# Shaping a minibinder against a MarR family regulator

How can a small helical protein hold a surface where positive charges, polar groups and greasy side chains lie close together? Charges need partners, buried polar groups need hydrogen bonds to replace water, and hydrocarbon needs a close fit. That was the problem posed by our target, a DNA-binding transcriptional regulator of the MarR family.

The target sequence: MDHLPSWLLTQTAAHAHRLVTEGFAAAGAKGYHYRLLASLIADGPASQAALGRRTAIYLSDLVGALNELESAGFVERSPDPADKRRNVVAVTAAGRERGAELAARAAAVQDELLAPLSAEEREQLAGLLRRLLEHHALPVRPARHEPPGAARVSVRNEERPPSADGDLSA

The starting binder, 70 residues long: MLLSEHEAYDRLFELARDKAEREGADYDELKAFGREFLAEHADLSPDYAESFIDIALDFVYDDIDRRRAR

Folding the sequences together gives this model.
């Protein structure tokens, strides 16, 4: 059991999730808050759907996270002047400061999680995990035309870490 | 009442897209449908339900637009 990569990955992921959740909770935040703010800072304003695609956050988690960020004054939502059927999300000045704070906490979580690994080993690990994720392709809350299948729907509850409290990318 | 939020999203997205594309439903009609759908199938506060609908429709129109831009 403990020699199987899949078992090792599952056990390590449980610790990663705990550290991410605890690290952001100390700042009164969730990992989704960091992912959304970081995306808006790096890539600029976006529609809610585009933001969900960029961050790979499921709709139900996106709704809650955006409401929390807006209520706290970190983002603003407004109708798109070119298409008022859409809302555009933009980061505020307070949101930029919050994003910088959460980035520092994310870095600290990575240092704690990966403490026994050298810088080269951390880079190798990230590369291997990225290749595995690309191969297995987790859907962003997708358009209907994507092939129907267990992978997009059935993955949401059994194989995914608890969604509301954080994510492993933080 | 019987649907989780993930199930409600999948069903709402699918039905709303069909209404937009196959029935020509406009934005206001899709919002009214979303309110009725969630009232019947989900237990959400009114404010949360409105946010849910707004984002779901953003995804519907994004899907339609991306397929047409191809």
């Amino acid at each position: 059991m403990d020699h199987l990569p899949s078992w090792l990955l599952t056990q390590t992921a449980a610790h990663a999730h705990r550290l991410v959740t605890e690290g952001f909770a100390a700042a009164g935040a969730k990992g989704y808050h960091y992912r959304l703010l970081a995306s808006l800072i790096a890539d600029g304003p976006a529609s809610q759907a585009a933001l969900g695609r960029r961050t790979a956050i499921y709709l139900s988690d996106l709704v809650g996270a955006l409401n929390e960020l807006e209520s706290a004054g970190f983002v603003e939502r407004s109708p798109d002047p070119a298409d008022k059927r859409r809302n555009v999300v933009a980061v505020t000045a307070a949101g930029r400061e919050r994003g910088a704070e959460l980035a520092a906490r994310a870095a600290a979580v990575q240092d704690e999680l990966l403490a026994p690994l050298s810088a080269e080993e951390r880079e190798q690990l990230a590369g291997l995990l990225r290749r595995l994720l690309e191969h297995h392709a987790l859907p962003v809350r997708p358009a209907r035309h994507e092939p129907p299948g267990a992978a997009r729907v059935s993955v949401r509850n059994e194989e995914r870490p608890p969604s509301a409290d954080g994510d492993l990318s933080a | 009442m019987l649907l989780s939020e993930h199930e409600a999203y999948d069903r709402l997205f699918e039905l709303a897209r069909d209404k937009a594309e196959r029935e020509g439903a406009d934005y206001d009609e899709l919002k009214a449908f979303g309110r009725e759908f969630l009232a019947e199938h989900a237990d959400l506060s009114p404010d949360y339900a409105e946010s849910f609908i707004d984002i779901a429709l953003d995804f519907v129109y994004d899907d339609i637009d991306r397929r047409r831009a191809r």

Every structure and binding outcome here was a computed prediction, untested by experiment.

At the outset, the binder's third helix lay across the target's nonpolar A49, L59, L62 and V63, and offered acidic side chains to the target's Q48, R53 and R86. Each mutant was built on the best binder so far, which I'll call the working design. All changes were on the binder.

## F59V

We began with binder F59, which rested against the target's A49, L59 and L62. With valine there, predicted affinity held steady, and the working design stayed as it was.

Valine kept target A49 and L59 but fell short of L62. The binder shifted and its D65 gained a salt bridge to target R85, perhaps offsetting the lost packing.

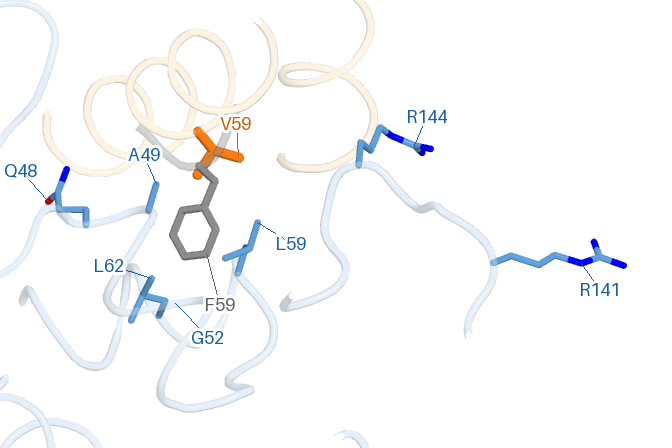
F59V near target A49, L59 and L62, with the old side chain gray, the new one orange and the target's residues blue. These views use one predicted model apiece and draw its polar contacts as dashes; only those that persist from model to model count as bonds in the text.

## E5S+R17Y+Y48Q+D62E

Binder E5 touched target S60, and binder R17 had no steady partner. Binder Y48 hydrogen-bonded to the target's S60 backbone and covered V63, while binder D62 met target A49 and paired with R53 and R86. For this mutant, the modelled interface bound worse.

No reliable placement emerged. Losing the tyrosine's packing or disturbing the salt bridges might have mattered, but the changes could not be separated.

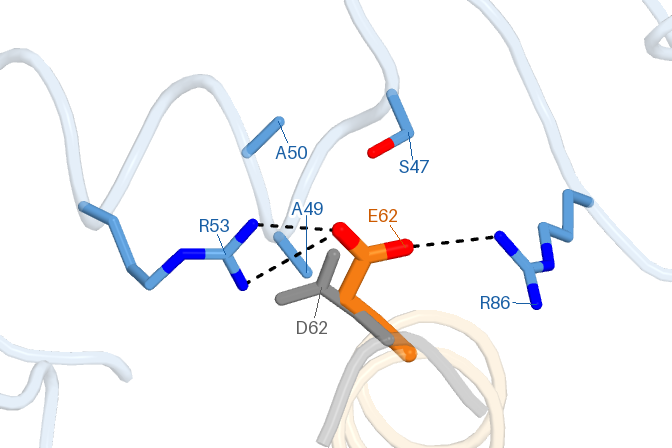
D62E beside target A49, R53 and R86.

## D58E

Binder D58 hydrogen-bonded to target Q48 and lay against Q48 and R86. The complex bearing glutamate was predicted to be tighter, and this mutant became the working design.

E58 kept those contacts and added hydrogen bonds to the backbone of target Q48, A49 and N87. The charge was unchanged, so the likely gain was reach: an extra methylene brought the carboxylate to backbone amides that aspartate had missed.

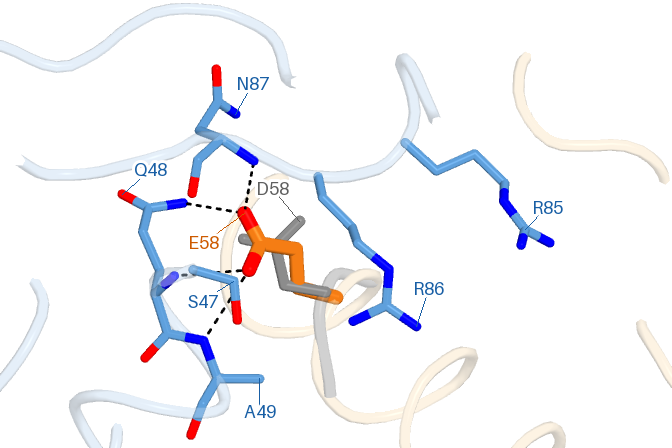
D58E among target Q48, A49, R86 and N87.

## F52I+E58D+Y61D+R66D

Binder F52 lay on target L59 and S60, and binder E58 held its new backbone bonds. Binder Y61 leaned on target R85, while binder R66 sat near the like charge of target R53. With these changes, predicted affinity fell sharply.

The model gave no trustworthy arrangement. Shortening position 58 undid the previous gain, and removing the aromatic rings may have added to the cost.

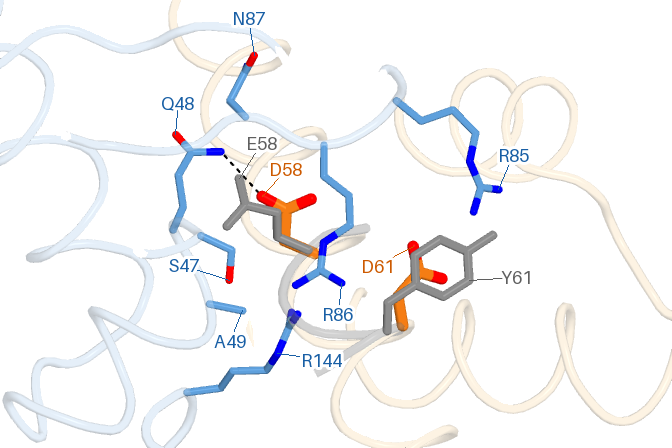
E58D+Y61D near target Q48, A49, R85 and N87.

## Y48L+I55H+E58Q+F59M

Binder Y48 touched target S60 and V63, and binder I55 met target Q48, L59 and V63. Binder E58 gripped the target backbone, and binder F59 covered target A49 and L62. This mutant was predicted to bind far worse.

Its position was uncertain. Plausibly, neutralizing the carboxylate while putting polar histidine on a greasy patch weakened both kinds of contact.

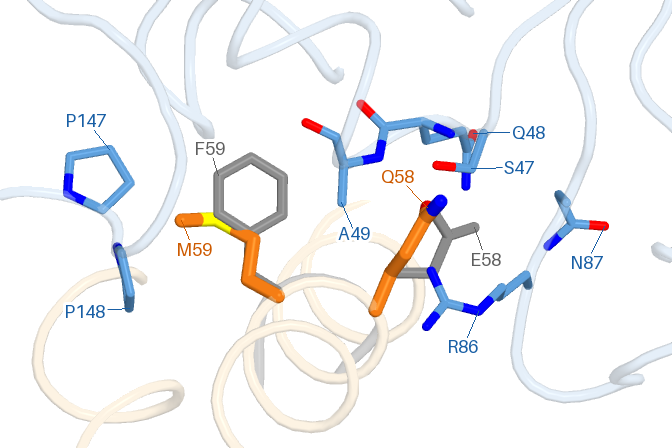
E58Q+F59M laid onto the earlier design's pose, near target Q48, A49 and N87.

## H6R+Y9V+D10F+I55V

In the first helix, binder H6, Y9 and D10 touched target Y58, L59 and H145, respectively. Binder I55 still met target Q48, L59 and V63. The resulting complex was likely tighter, and all these changes entered the working design.

Binder R6 lay against target S60 and formed a salt bridge with target D61. Binder V9 touched target L59 and S60, binder V55 kept only target V63, and binder F10 had no steady partner.

The binder also moved. Its F13 reached target L59, its S51 hydrogen-bonded to target R77, and its Y48 gained target N67 while losing the S60 backbone bond. The new charge pair and smaller side chains may have allowed a better seating, though no change was tested alone.

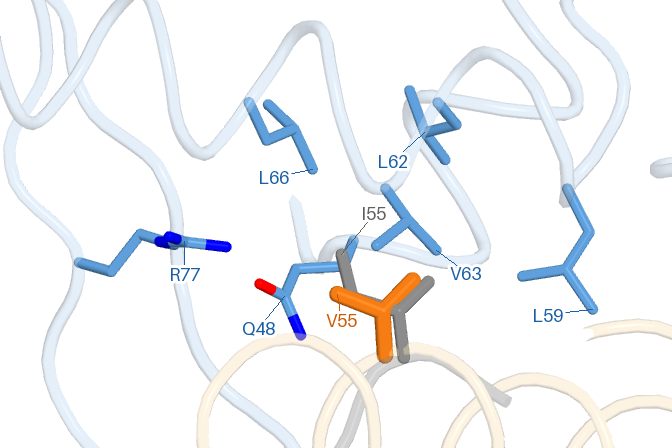
I55V near target Q48, L59 and V63.

## R6Y+S51E

Binder R6 now engaged target S60 and D61, and binder S51 bonded to target R77. With tyrosine and glutamate in their places, expected affinity dropped steeply.

Y6 found no steady contact, although E51 paired with target R77 and touched N67. As the binder shifted, its V55 gained target L59 and its F13 lost it. Apparently the new salt bridge could not make up for what was given up.

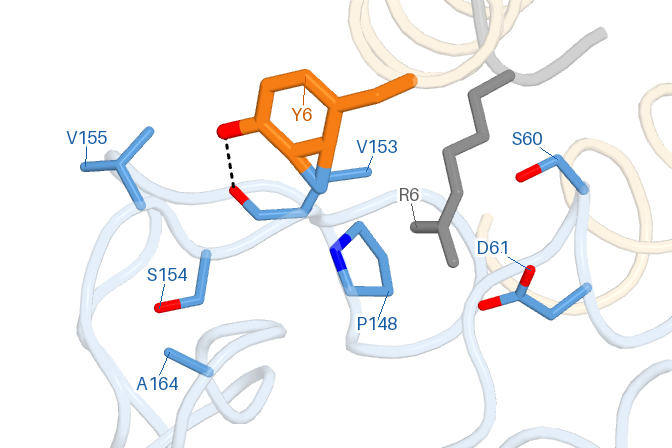
R6Y beside target S60 and D61.

## E58A+D63E

Binder E58 hydrogen-bonded to target S47 and Q48 and to the backbone of Q48, A49 and N87. Binder D63 had no regular partner. For this mutant, the computed interface bound worse.

The binder moved, alanine only grazed target Q48, A49 and R85, and binder E63 remained unengaged. The lost hydrogen bonds were the likeliest cause.

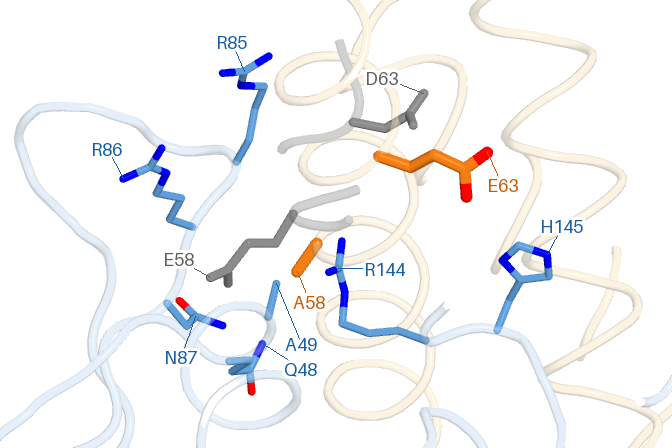
E58A+D63E with target Q48, A49, R85 and N87.

## F52M+Y61F

Binder F52 rested on target V63, and binder Y61 on target R85. The complex with these changes was predicted to be tighter, so it became the working design.

The binder shifted, but both positions kept their partners, so the contacts did not explain the gain. Flexible methionine may have fitted better, or the tyrosine hydroxyl may have been a burden.

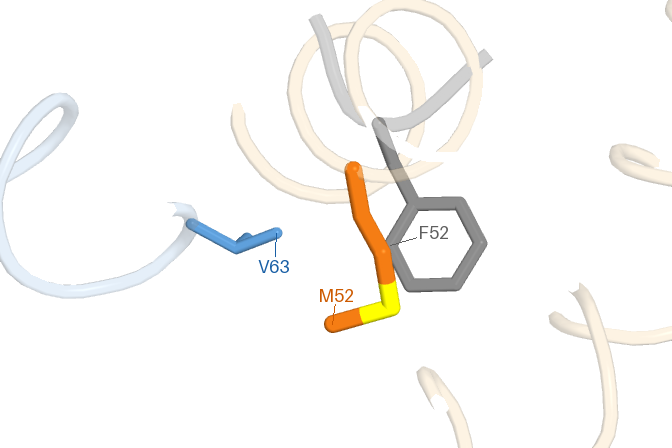
F52M beside target V63.

## V55L+F59Q

Binder V55 touched target L59 and V63, and binder F59 covered target A49, L59 and L62. With leucine and glutamine, predicted affinity fell.

Leucine additionally reached target Q48 and L62, but glutamine only brushed A49 and L59. In the shifted complex, binder S51 traded target R77 for N67, and binder E58 lost target S47. A polar amide probably suited this patch poorly, though the bulkier leucine could also have displaced the helix.

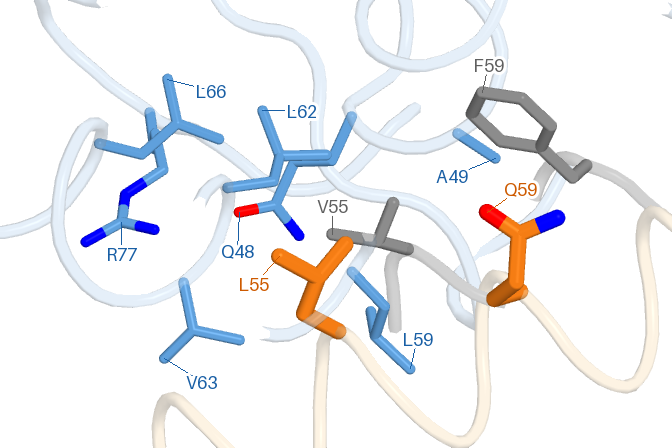
V55L+F59Q near target A49, L59, L62 and V63.

## D54S

Binder D54 made only glancing contact with target Q48 and N87. The serine mutant was predicted to bind no differently, and we kept the working design.

Serine did hydrogen-bond to both target residues. Such bonds may merely replace bonds to water, so a new contact need not bring a gain.

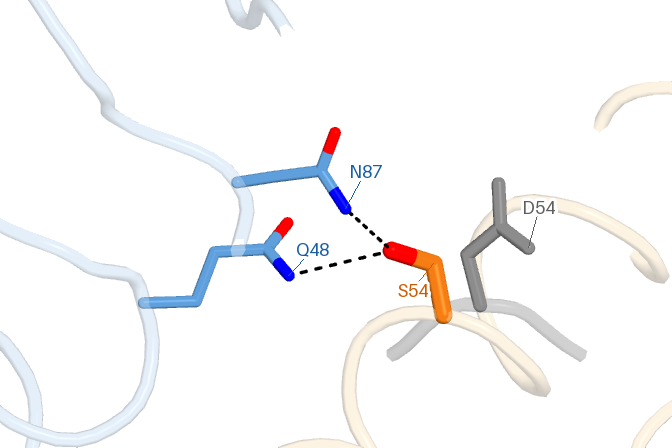
D54S beside target Q48 and N87.

## R6L+Y27F+D28E+D54F

Binder R6 bonded to target S60 and D61. In the second helix, binder Y27 lay on target K84 and R85, and binder D28 paired with K84. Binder D54 skimmed target Q48 and N87. This complex was likely far looser than the working design's.

The binder shifted. Its L6 scarcely met target S60, its F27 kept only target R85, and its E28 had no steady partner. Binder F54 packed against target R85, R86 and N87, but that apparently could not repay the lost salt bridges.

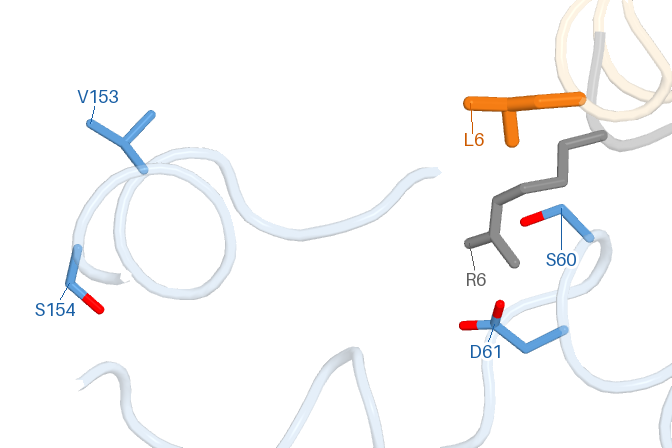
R6L beside target S60 and D61.

## E7P+V55Y+A56K+D62R

Binder E7 had no lasting contact, binder V55 sat on target L59 and V63, and binder A56 grazed target L59. Binder D62 touched target A49 and paired with R53. With these changes, modelled affinity fell a long way.

No dependable complex emerged. Proline could have disrupted the first helix, tyrosine and lysine could have crowded the nonpolar patch, and arginine could have repelled target R53.

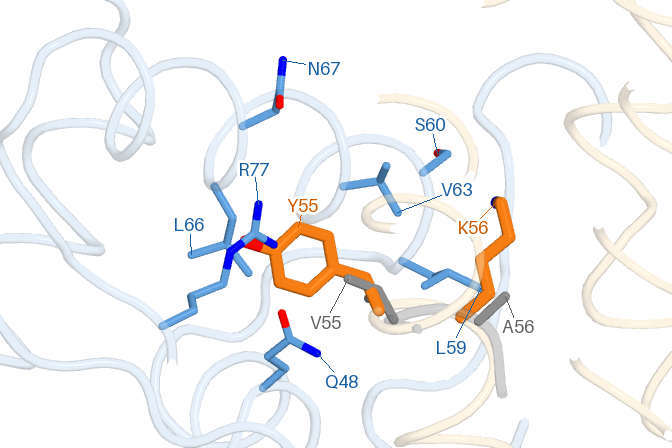
V55Y+A56K laid onto the earlier design's pose, near target L59 and V63.

## E58R+R66L

Binder E58 held its network around target S47, Q48, A49 and N87, while binder R66 lay against target R53. For this mutant, the predicted interface bound far worse.

The binder could not be placed with confidence. Arginine cannot accept hydrogen bonds from backbone amides as a carboxylate does, which probably outweighed any relief of repulsion at position 66.

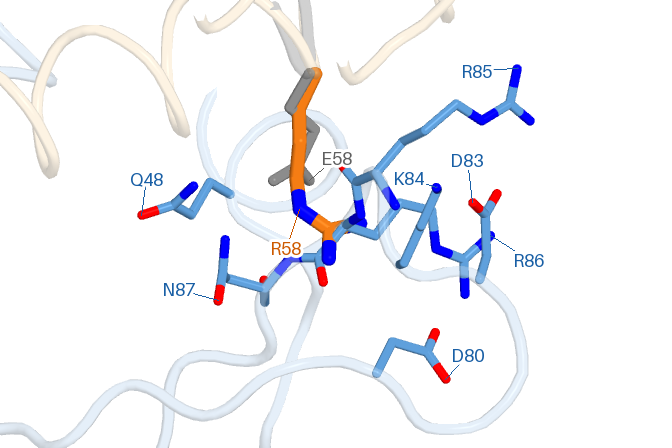
E58R laid onto the earlier design's pose, near target Q48, R86 and N87.

## V9I+F10P+E58F+F59M

Binder V9 touched target L59, S60 and V63, and binder F10 brushed target R156. Binder E58 made its usual hydrogen bonds, and binder F59 covered target A49, L59 and L62. The complex was predicted to be much looser.

Again the placement was unreliable. Phenylalanine could not reproduce the glutamate's bonds, and proline may have distorted the first helix.

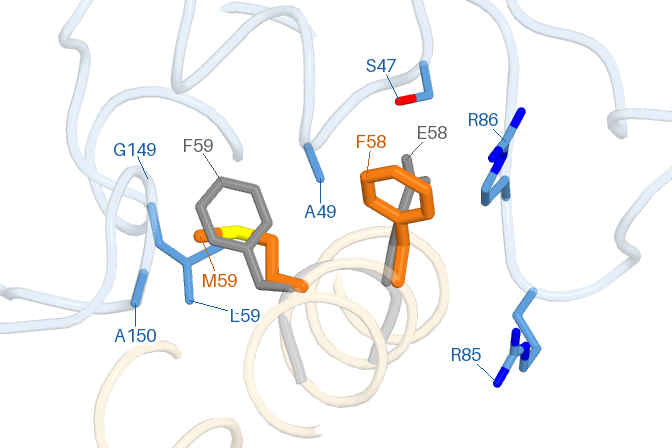
E58F+F59M laid onto the earlier design's pose, near target S47, A49 and L59.

## E14T+D28E+S51E+F59I

Binder E14 had no steady partner, binder D28 paired with target K84, and binder S51 bonded to target R77. Binder F59 spanned target A49, L59 and L62. With these changes, expected affinity dropped greatly.

Binder T14 and E28 were unengaged, and binder I59 kept only target A49. Binder E51 bonded to target N67 and R77, but the binder moved, separating its Y27, M52 and E58 from target K84, V63 and S47, respectively. Those scattered losses probably outweighed the new bonds.

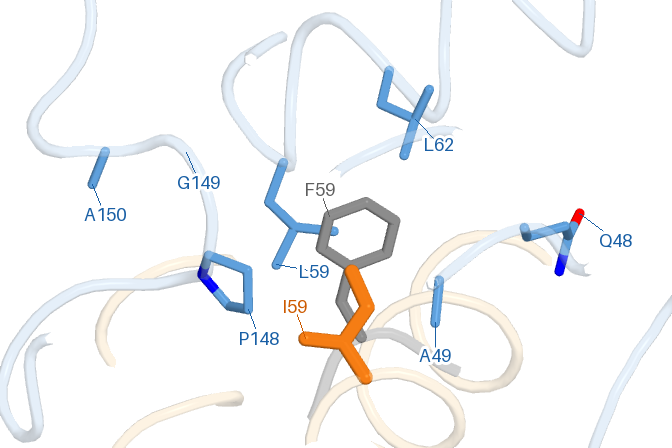
F59I near target A49, L59 and L62.

## F10D+F59D+F61Y+R70Q

Binder F10 grazed target R156, binder F59 covered target A49, L59 and L62, and binder F61 lay on target R85. Binder R70 had no steady partner. This mutant's interface was computed to bind far worse.

Binder D10 and D59 made only faint contacts, binder Y61 kept target R85, and binder Q70 stayed free. The shifted binder gained contacts to target N67 and Q48, but its F13 left target L59 and its second helix released target K84. Putting a charge against the nonpolar patch was a likely cause.

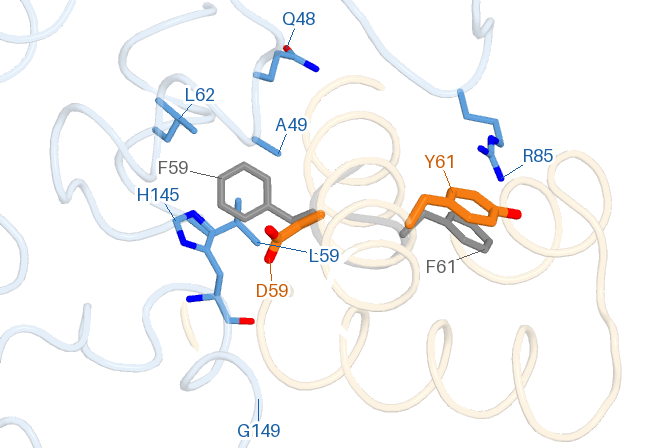
F59D+F61Y near target A49, L59, L62 and R85.

## What this target wants from a binder

The best design carried H6R+Y9V+D10F+F52M+I55V+D58E+Y61F. It had a confidently modelled interface and was predicted to bind far better than the starting binder.

Its sequence: MLLSEREAVFRLFELARDKAEREGADYDELKAFGREFLAEHADLSPDYAESMIDVALEFVFDDIDRRRAR

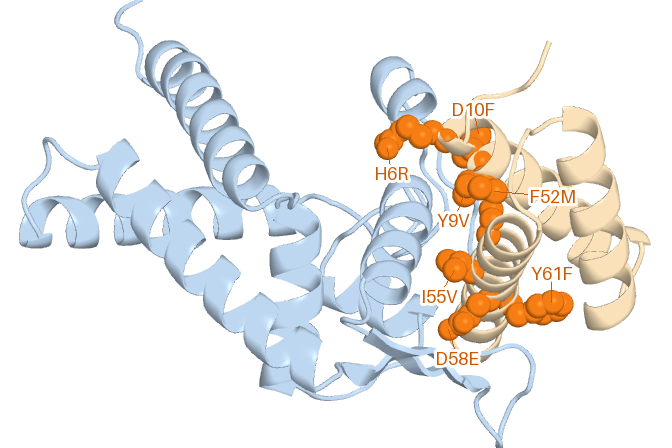
The final complex, with the target pale blue, the binder pale orange and side chains that differ from the start as orange spheres.

Above all, the predictions favored glutamate at binder position 58, long enough to reach the backbone of target Q48, A49 and N87. It was the only improvement isolated by a single change, and every mutant that replaced it fared worse.

They also favored a nonpolar face over target A49, L59, L62 and V63, supplied by binder V9, F13, Y48, M52, V55 and F59. Valine was tolerated at position 59 in the starting binder, whereas mutants with glutamine or aspartate there lost ground.

Around that face, the favored design matched charges: binder R6 with target D61, and binder D28, D62 and D65 with target K84, R53 and R85, respectively. Binder Y27 and F61 laid aromatic rings against target R85, and the small binder S51 bonded to target R77.

With the caution that these changes came in combinations, the predictions argued against removing binder R6, lengthening binder D28, placing glutamate at 51, introducing positive charge at 58 or 62, and putting proline in the first helix.